The target was a toxin from Gammaproteobacteria.

Target sequence: MSNSNGNTKFYLKKHARSDIAQIRSYTIKNWGDAQWQIYKQYLLQKFQNLANNPDIGITIDEISPNAFKFPLNEHVIYYLRRNKDIVIVGVLSASMSPEKHLRRKQDVIDETNG

Starting minibinder sequence: QIKELAKLNVGKNLYFIYREGEDIYLSVISNGSPESSEEIKKVSDVFFEKAEELEKEEEEEEEEEQ

This is the structural model for those sequences.
Amino acid sequence: MSNSNGNTKFYLKKHARSDIAQIRSYTIKNWGDAQWQIYKQYLLQKFQNLANNPDIGITIDEISPNAFKFPLNEHVIYYLRRNKDIVIVGVLSASMSPEKHLRRKQDVIDETNG
Amino acid sequence: QIKELAKLNVGKNLYFIYREGEDIYLSVISNGSPESSEEIKKVSDVFFEKAEELEKEEEEEEEEEQ
Repeated sequence: MSNSNGNTKFYLKKHARSDIAQIRSYTIKNWGDAQWQIYKQYLLQKFQNLANNPDIGITIDEISPNAFKFPLNEHVIYYLRRNKDIVIVGVLSASMSPEKHLRRKQDVIDETNG
Repeated sequence: QIKELAKLNVGKNLYFIYREGEDIYLSVISNGSPESSEEIKKVSDVFFEKAEELEKEEEEEEEEEQ
């Protein structure tokens, strides 16, 4: 049951924060600051949408029962579902090998999830 | 070890941006209203500004240690 007053919460892990910094640099270099301003709004909206409704992502059960991906045009958002929030662990180029990176991050998070 | 980086009251929603260790997070207390595009723009500007500040802090600390 969703909350009528809604509490939306997402964490951006250090590696995901670094992924976004690289996306910012690449976007500004190739398309300018105005395109980055548009894309960061798009990313924030997607992070909040996923936090509000984590089930819209695609499960990656062979990596972890709590692991999900959500494809965008240029990137794929990798996140973990928790009881009251989501943890964004990566924002990787759609052409990379994303399951390999997410599997490693999931293993570490599962061991430290207390 | 949770530090509030920003607090925004935009429209009918209250946004908190926190730092926890090396991670940053957004918490939203929504009063039932969907977010407007202006609201998203303002929150995204602040959220990613704070994330960039953390990147710069880490780079400066690494340079000083070397």

All structures and binding effects described here were computed, and none was measured.

## Design 1: Positions 24, 28, 32 and 41

With Ile24Val, Val28His, Gly32Thr and Lys41His applied to the binder, predicted binding was greatly reduced. Ile24 and Val28, in its third strand, had paired backbone to backbone with target Leu12 and Thr8, while helical Lys41 touched target Gln41. The variant could not be placed reliably. Histidine may have suited the strand less well than valine, but no replacement could be singled out.

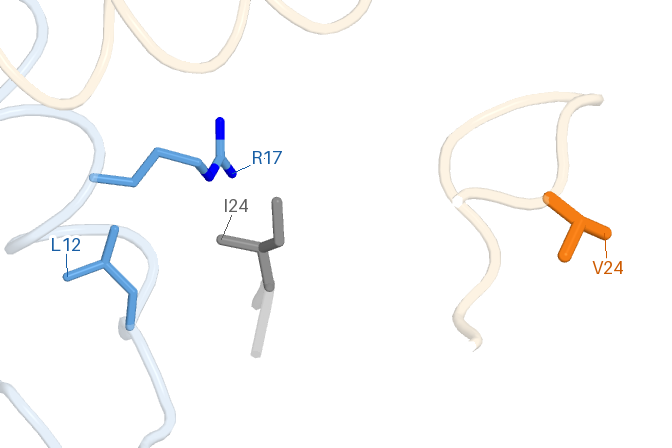
Ile24Val overlaid on the earlier pose, with the old side chain gray, the new one orange, and target Leu12 and Arg17 blue. In every panel, a dashed line is a polar contact in that particular model; only those that persist from model to model count as bonds in the text.

## Design 2: Positions 25, 29, 43 and 55

When Tyr25Leu, Ile29Leu, Val43Lys and Glu55Leu were introduced into the running best, still the starting design, computed binding was severely weakened. No dependable pose emerged. Possible causes included putting a charge beside target Leu44, where binder Val43 had rested, and removing Glu55's salt bridge to target Arg17.

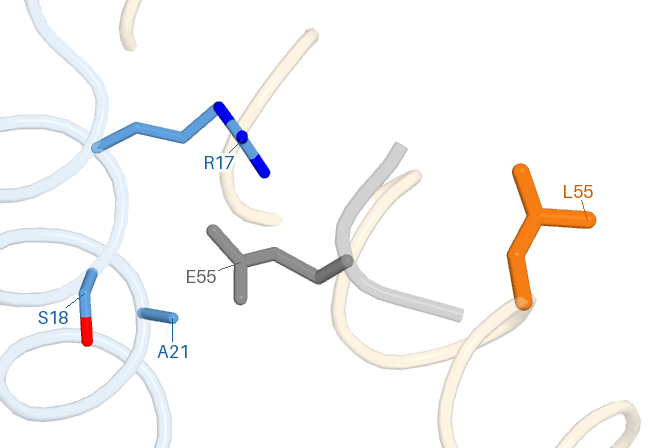
Glu55Leu overlaid on the earlier pose near target Arg17, Ser18 and Ala21.

## Design 3: Position 48

Taken on its own, Phe48Pro was predicted to disfavor binding strongly. Phe48 had reached from the binder's helix to target Ile20 and Lys40, and the variant's placement was uncertain. Proline offers less nonpolar surface and cannot donate a backbone hydrogen bond, so both packing and helix probably suffered.

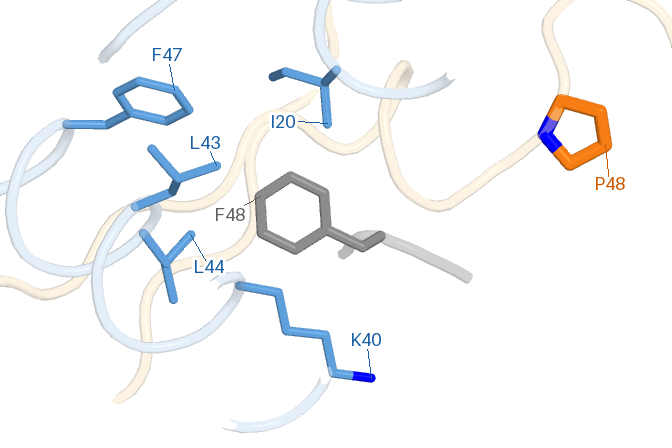
Phe48Pro overlaid on the earlier pose near target Ile20, Lys40 and Leu44.

## Design 4: Positions 26, 44, 47 and 48

Carrying Leu26Tyr, Ser44Asp, Phe47Tyr and Phe48Leu, the binder was expected to bind far more loosely. The original residues had together covered target Phe10, Leu12, Ile20 and Leu44. Added charge and hydroxyl groups may have suited this hydrophobic surface poorly, though there was no trustworthy pose to confirm it.

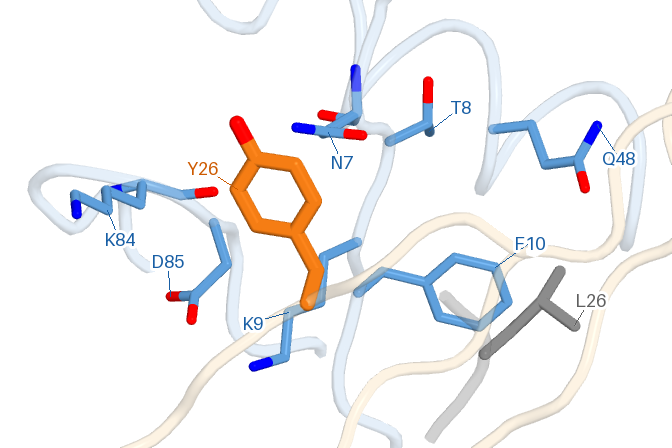
Leu26Tyr overlaid on the earlier pose near target Phe10 and Gln48.

## Design 5: Positions 26, 35, 40 and 41

With Leu26Ala, Glu35Met, Ile40Met and Lys41Glu in place, modelled engagement was much worse than for the running best. Ala26 still paired with target Phe10 but no longer reached target Gln48, which also lost its hydrogen bond to binder position 35. Met40 touched target Leu44 instead of Gln41, while Glu41 kept the old contact. Uncovering target Gln48 may have contributed.

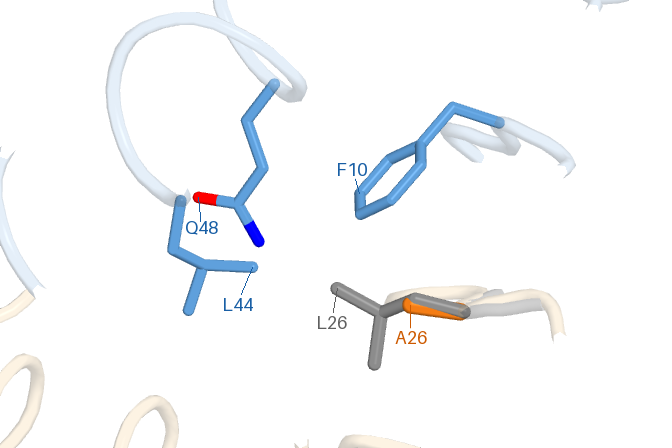
Leu26Ala beside target Phe10, Leu44 and Gln48.

## Design 6: Position 48

With Phe48Ile applied, predicted binding fell sharply. Ile48 lay against target Lys40 and Leu44 but missed Ile20, and binder Ile40 and Val43 lost contact with target Gln41 and Leu44, respectively. New polar contacts farther along the helix did not compensate. Hydrophobicity alone seemed insufficient here without the ring's reach and shape.

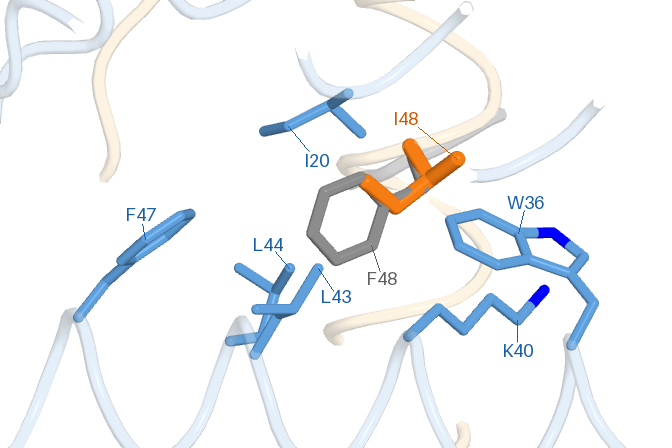
Phe48Ile among target Ile20, Lys40 and Leu44.

## Design 7: Position 24

When Ile24Asp was introduced into the running best, computed binding was weakened. Ile24 had both paired with and leaned against target Leu12, whereas Asp24 made a backbone hydrogen bond to target Arg17. The pose shifted, and binder Glu22 lost its hold on target Lys14 and Arg17. Aspartate, charged and a poor strand former, probably unsettled this end of the strand.

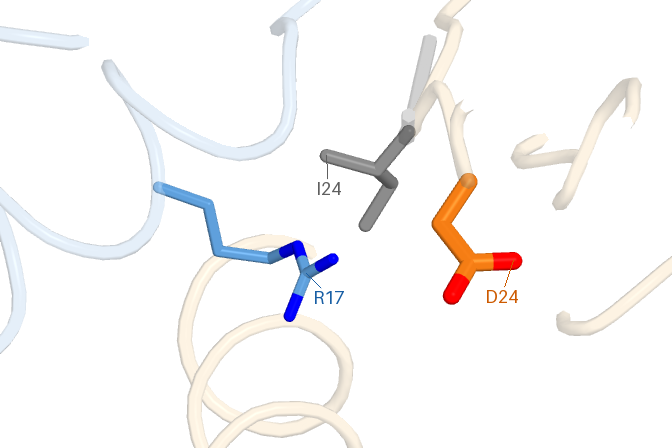
Ile24Asp near target Arg17, with the old binder overlaid on the new pose.

## Design 8: Position 25

By itself, Tyr25Ile appeared to favor binding in the prediction, and this design became the running best. Both side chains rested against target Lys9 and Tyr11, so the contacts did not explain the gain. Isoleucine, being beta-branched, may have steadied the pairing strand.

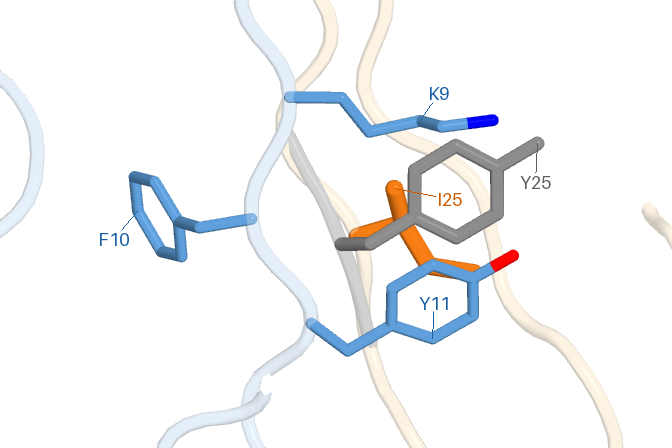
Tyr25Ile beside target Lys9, Phe10 and Tyr11.

## Design 9: Position 55

Given Glu55Gln, the binder was expected to bind much like the running best, and the replacement was not kept. Glu55's contacts with target Arg17, Ser18 and Ala21, including a salt bridge, gave way to a hydrogen bond with that arginine. The negative charge therefore seemed dispensable.

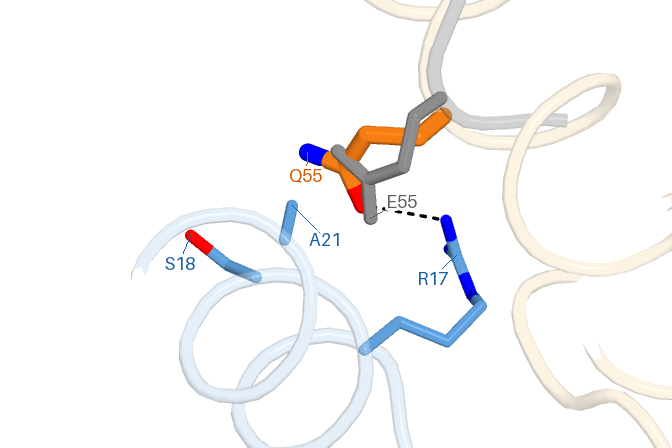
Glu55Gln beside target Arg17, Ser18 and Ala21.

## Design 10: Positions 45, 48, 51 and 54

With Asp45Ala, Phe48Met, Ala51Pro and Leu54Phe in place, the target was predicted to be engaged far worse. No reliable complex was obtained. The set removed Asp45's salt bridge to target Lys40 and the ring against target Ile20, and put proline into the helix opposite target Arg17. Any of these could have mattered.

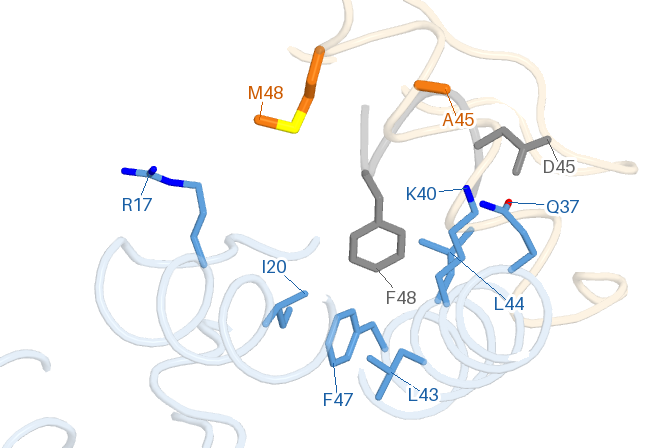
Phe48Met and Asp45Ala overlaid on the earlier pose near target Ile20 and Lys40.

## Design 11: Positions 31, 35, 47 and 52

With Asn31Leu, Glu35His, Phe47Val and Glu52Trp applied, modelled binding was roughly maintained, and the running best stood. Val47 lost target Phe10 and Leu12 and only grazed Leu44, while His35 lacked the hydrogen bond to target Gln48. Trp52 gave up a salt bridge to target Arg24 but lay across it and Ala21, and binder Phe48 gained target Trp36 and Leu44. Gains may have offset losses.

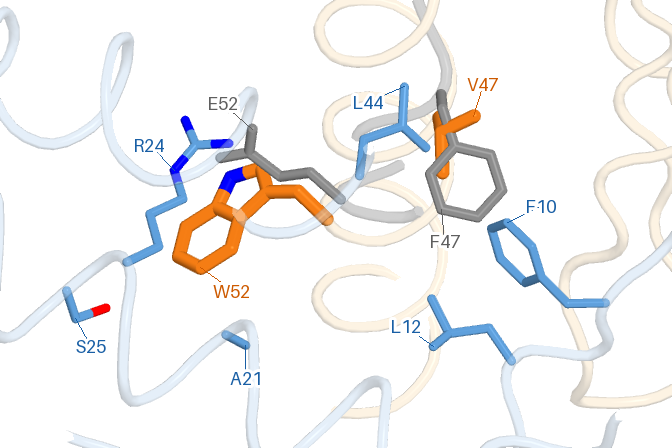
Glu52Trp and Phe47Val with target Phe10, Leu12, Ala21, Arg24 and Leu44.

## Design 12: Positions 18, 35, 55 and 58

When Tyr18Leu, Glu35Pro, Glu55Gln and Glu58Ser were introduced, predicted binding improved, and all four were carried forward. Gln55 and Ser58 met target Arg17 with hydrogen bonds in place of salt bridges. That arginine lost contact with binder Ala51 but gained a backbone hydrogen bond with binder Leu54, and binder Glu62 formed a salt bridge to target Lys14. Neither Leu18 nor Pro35 touched the target consistently. The rearranged polar network may have helped, but Glu55Gln alone had been neutral and the others were never isolated.

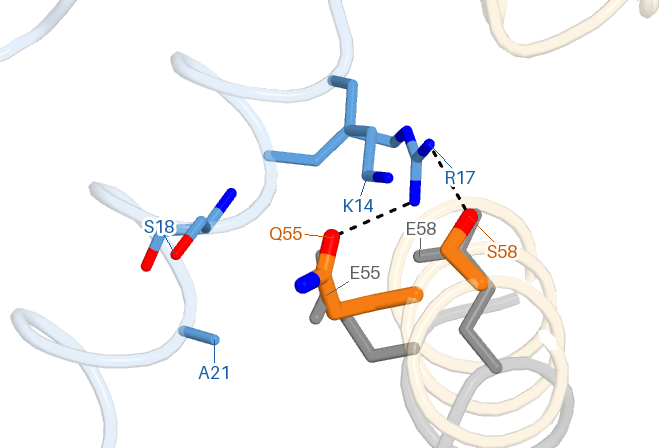
Glu55Gln and Glu58Ser near target Lys14, Arg17 and Ser18.

## Design 13: Position 43

Taken alone, Val43Ile was computed to be about neutral for binding and was not retained. Both residues sat against target Leu44, so the extra carbon apparently added little.

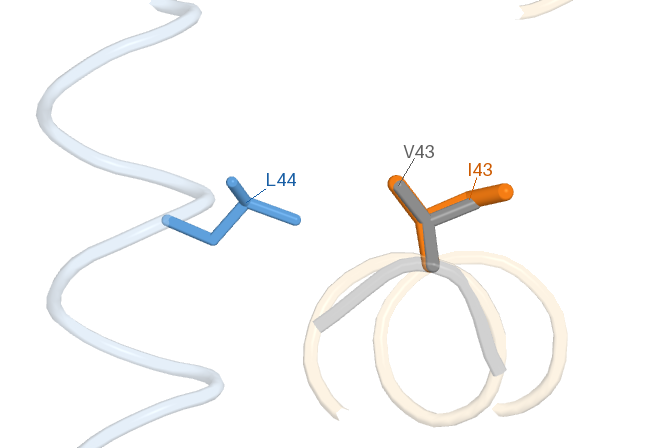
Val43Ile beside target Leu44.

## Design 14: Position 38

Bearing Glu38Ser, the binder was expected to bind about as tightly as the running best, which stayed unchanged. Neither side chain made lasting contact with the target, which probably explained the tolerance, although binder Ser44 lost touch with target Lys40.

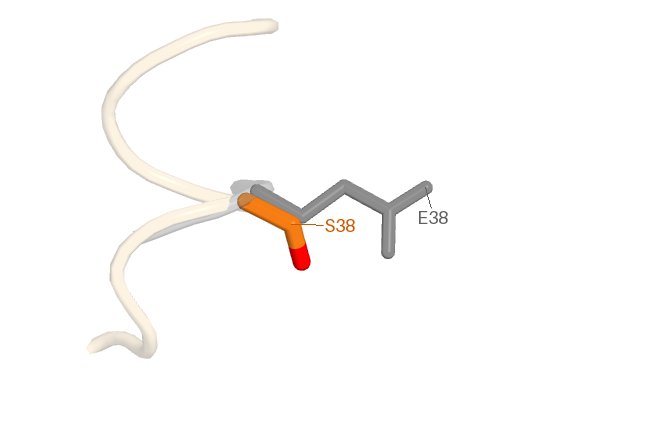
Glu38Ser, with no target residue near enough to draw.

## Design 15: Positions 23, 26, 48 and 62

With Asp23Glu, Leu26Asn, Phe48Lys and Glu62Gln in place, modelled engagement was far poorer, and the pose could not be established. Polar side chains replaced the hydrophobic ones facing target Phe10 and Ile20, a plausible cause. The partners of target Lys13 and Lys14 also changed, Asp23 being lengthened and Glu62 neutralized.

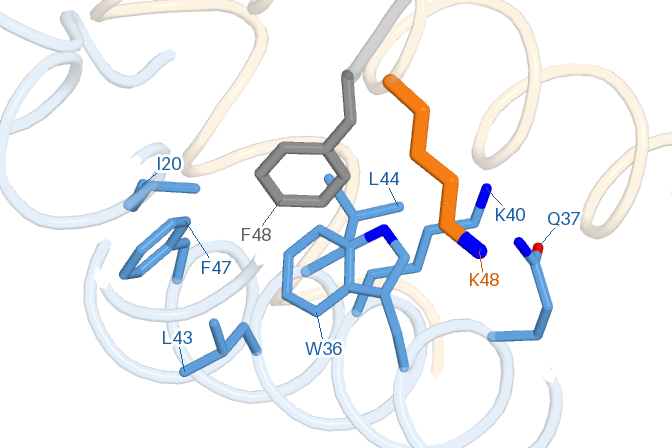
Phe48Lys overlaid on the earlier pose near target Ile20, Trp36 and Lys40.

## Design 16: Positions 25, 38, 42 and 44

With Ile25Tyr, Glu38Lys, Lys42Glu and Ser44Asp applied, predicted binding dropped steeply. Ser44 had fitted against target Lys40, Gln41 and Leu44; Asp44 kept only the leucine and hydrogen-bonded to target Gln48. The strand pairing slipped too: binder Val28 paired with target Asn7 instead of Thr8, and Tyr25 touched target Thr8 instead of Lys9. Since binder positions 38 and 42 stayed off the interface and Tyr25 had previously allowed the original pairing, aspartate was the likeliest cause, though unproven.

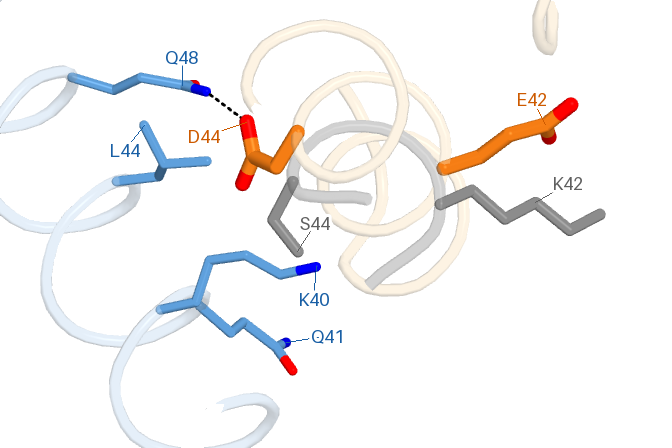
Ser44Asp and Lys42Glu with target Lys40, Gln41, Leu44 and Gln48.

## Design 17: Positions 22, 23, 24 and 58

When Glu22Asp, Asp23Trp, Ile24Met and Ser58Trp entered the running best, computed binding was weakened. Asp22 preserved the old contacts, but Trp23 traded a salt bridge with target Lys13 for packing against target Tyr11, Lys13 and Val87. Met24 kept its backbone bond to target Leu12 without the packing, and Trp58 touched target Lys14 instead of bonding to Arg17. The added bulk apparently did not repay the lost interactions.

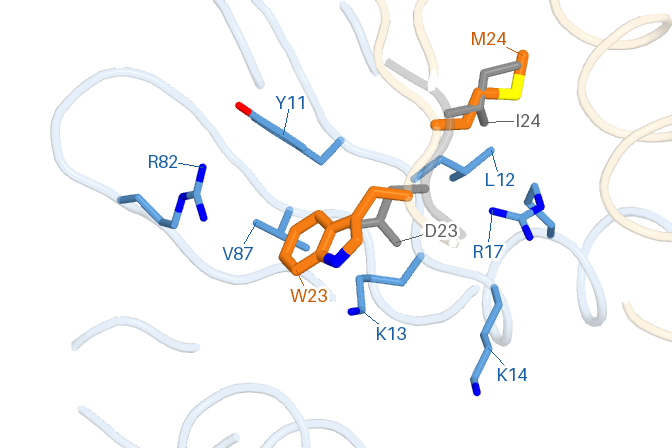
Asp23Trp and Ile24Met near target Tyr11, Leu12, Lys13, Arg17 and Val87.

## What the predictions favored

Design 12 was the best overall, carrying Tyr18Leu, Tyr25Ile, Glu35Pro, Glu55Gln and Glu58Ser relative to the start.

Final sequence: QIKELAKLNVGKNLYFILREGEDIILSVISNGSPPSSEEIKKVSDVFFEKAEELQKESEEEEEEEQ

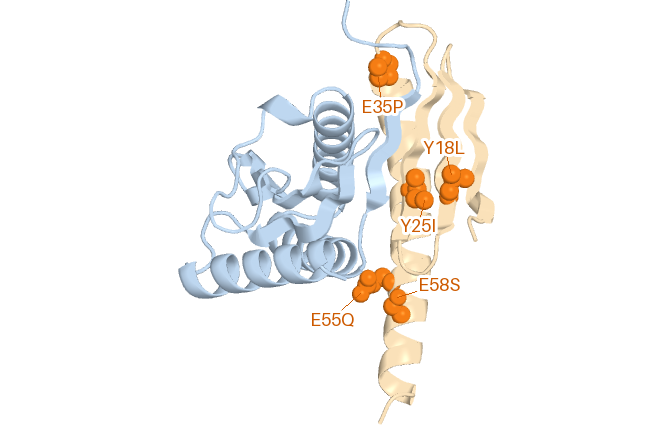
The final complex, with the target pale blue, the binder pale orange and the changed side chains as orange spheres.

The predictions favored a binder strand whose positions 24, 26, 28 and 30 paired with the backbone of target Leu12, Phe10, Thr8 and Gly6. Isoleucine suited binder positions 24 and 25. Leucine seemed preferable at 26, though it was only replaced alongside other residues.

On the binder's helix, the clearest preference was for Phe48 against target Ile20 and Lys40: every design that replaced it fared far worse. Target Leu44 was covered by valine or isoleucine at binder position 43, a small neutral serine at 44 and phenylalanine at 47, where valine was tolerated in one combination.

Around this core, the best model placed acidic binder residues 22, 23, 45, 52 and 62 against target lysines and Arg24, while neutral hydrogen-bonding side chains at 55 and 58 sufficed for target Arg17. The predictions argued against losing the binder's ring at 48 or putting aspartate at 24 and, less certainly, against charges at 43 or 44, polar residues at 26 and proline within the helix.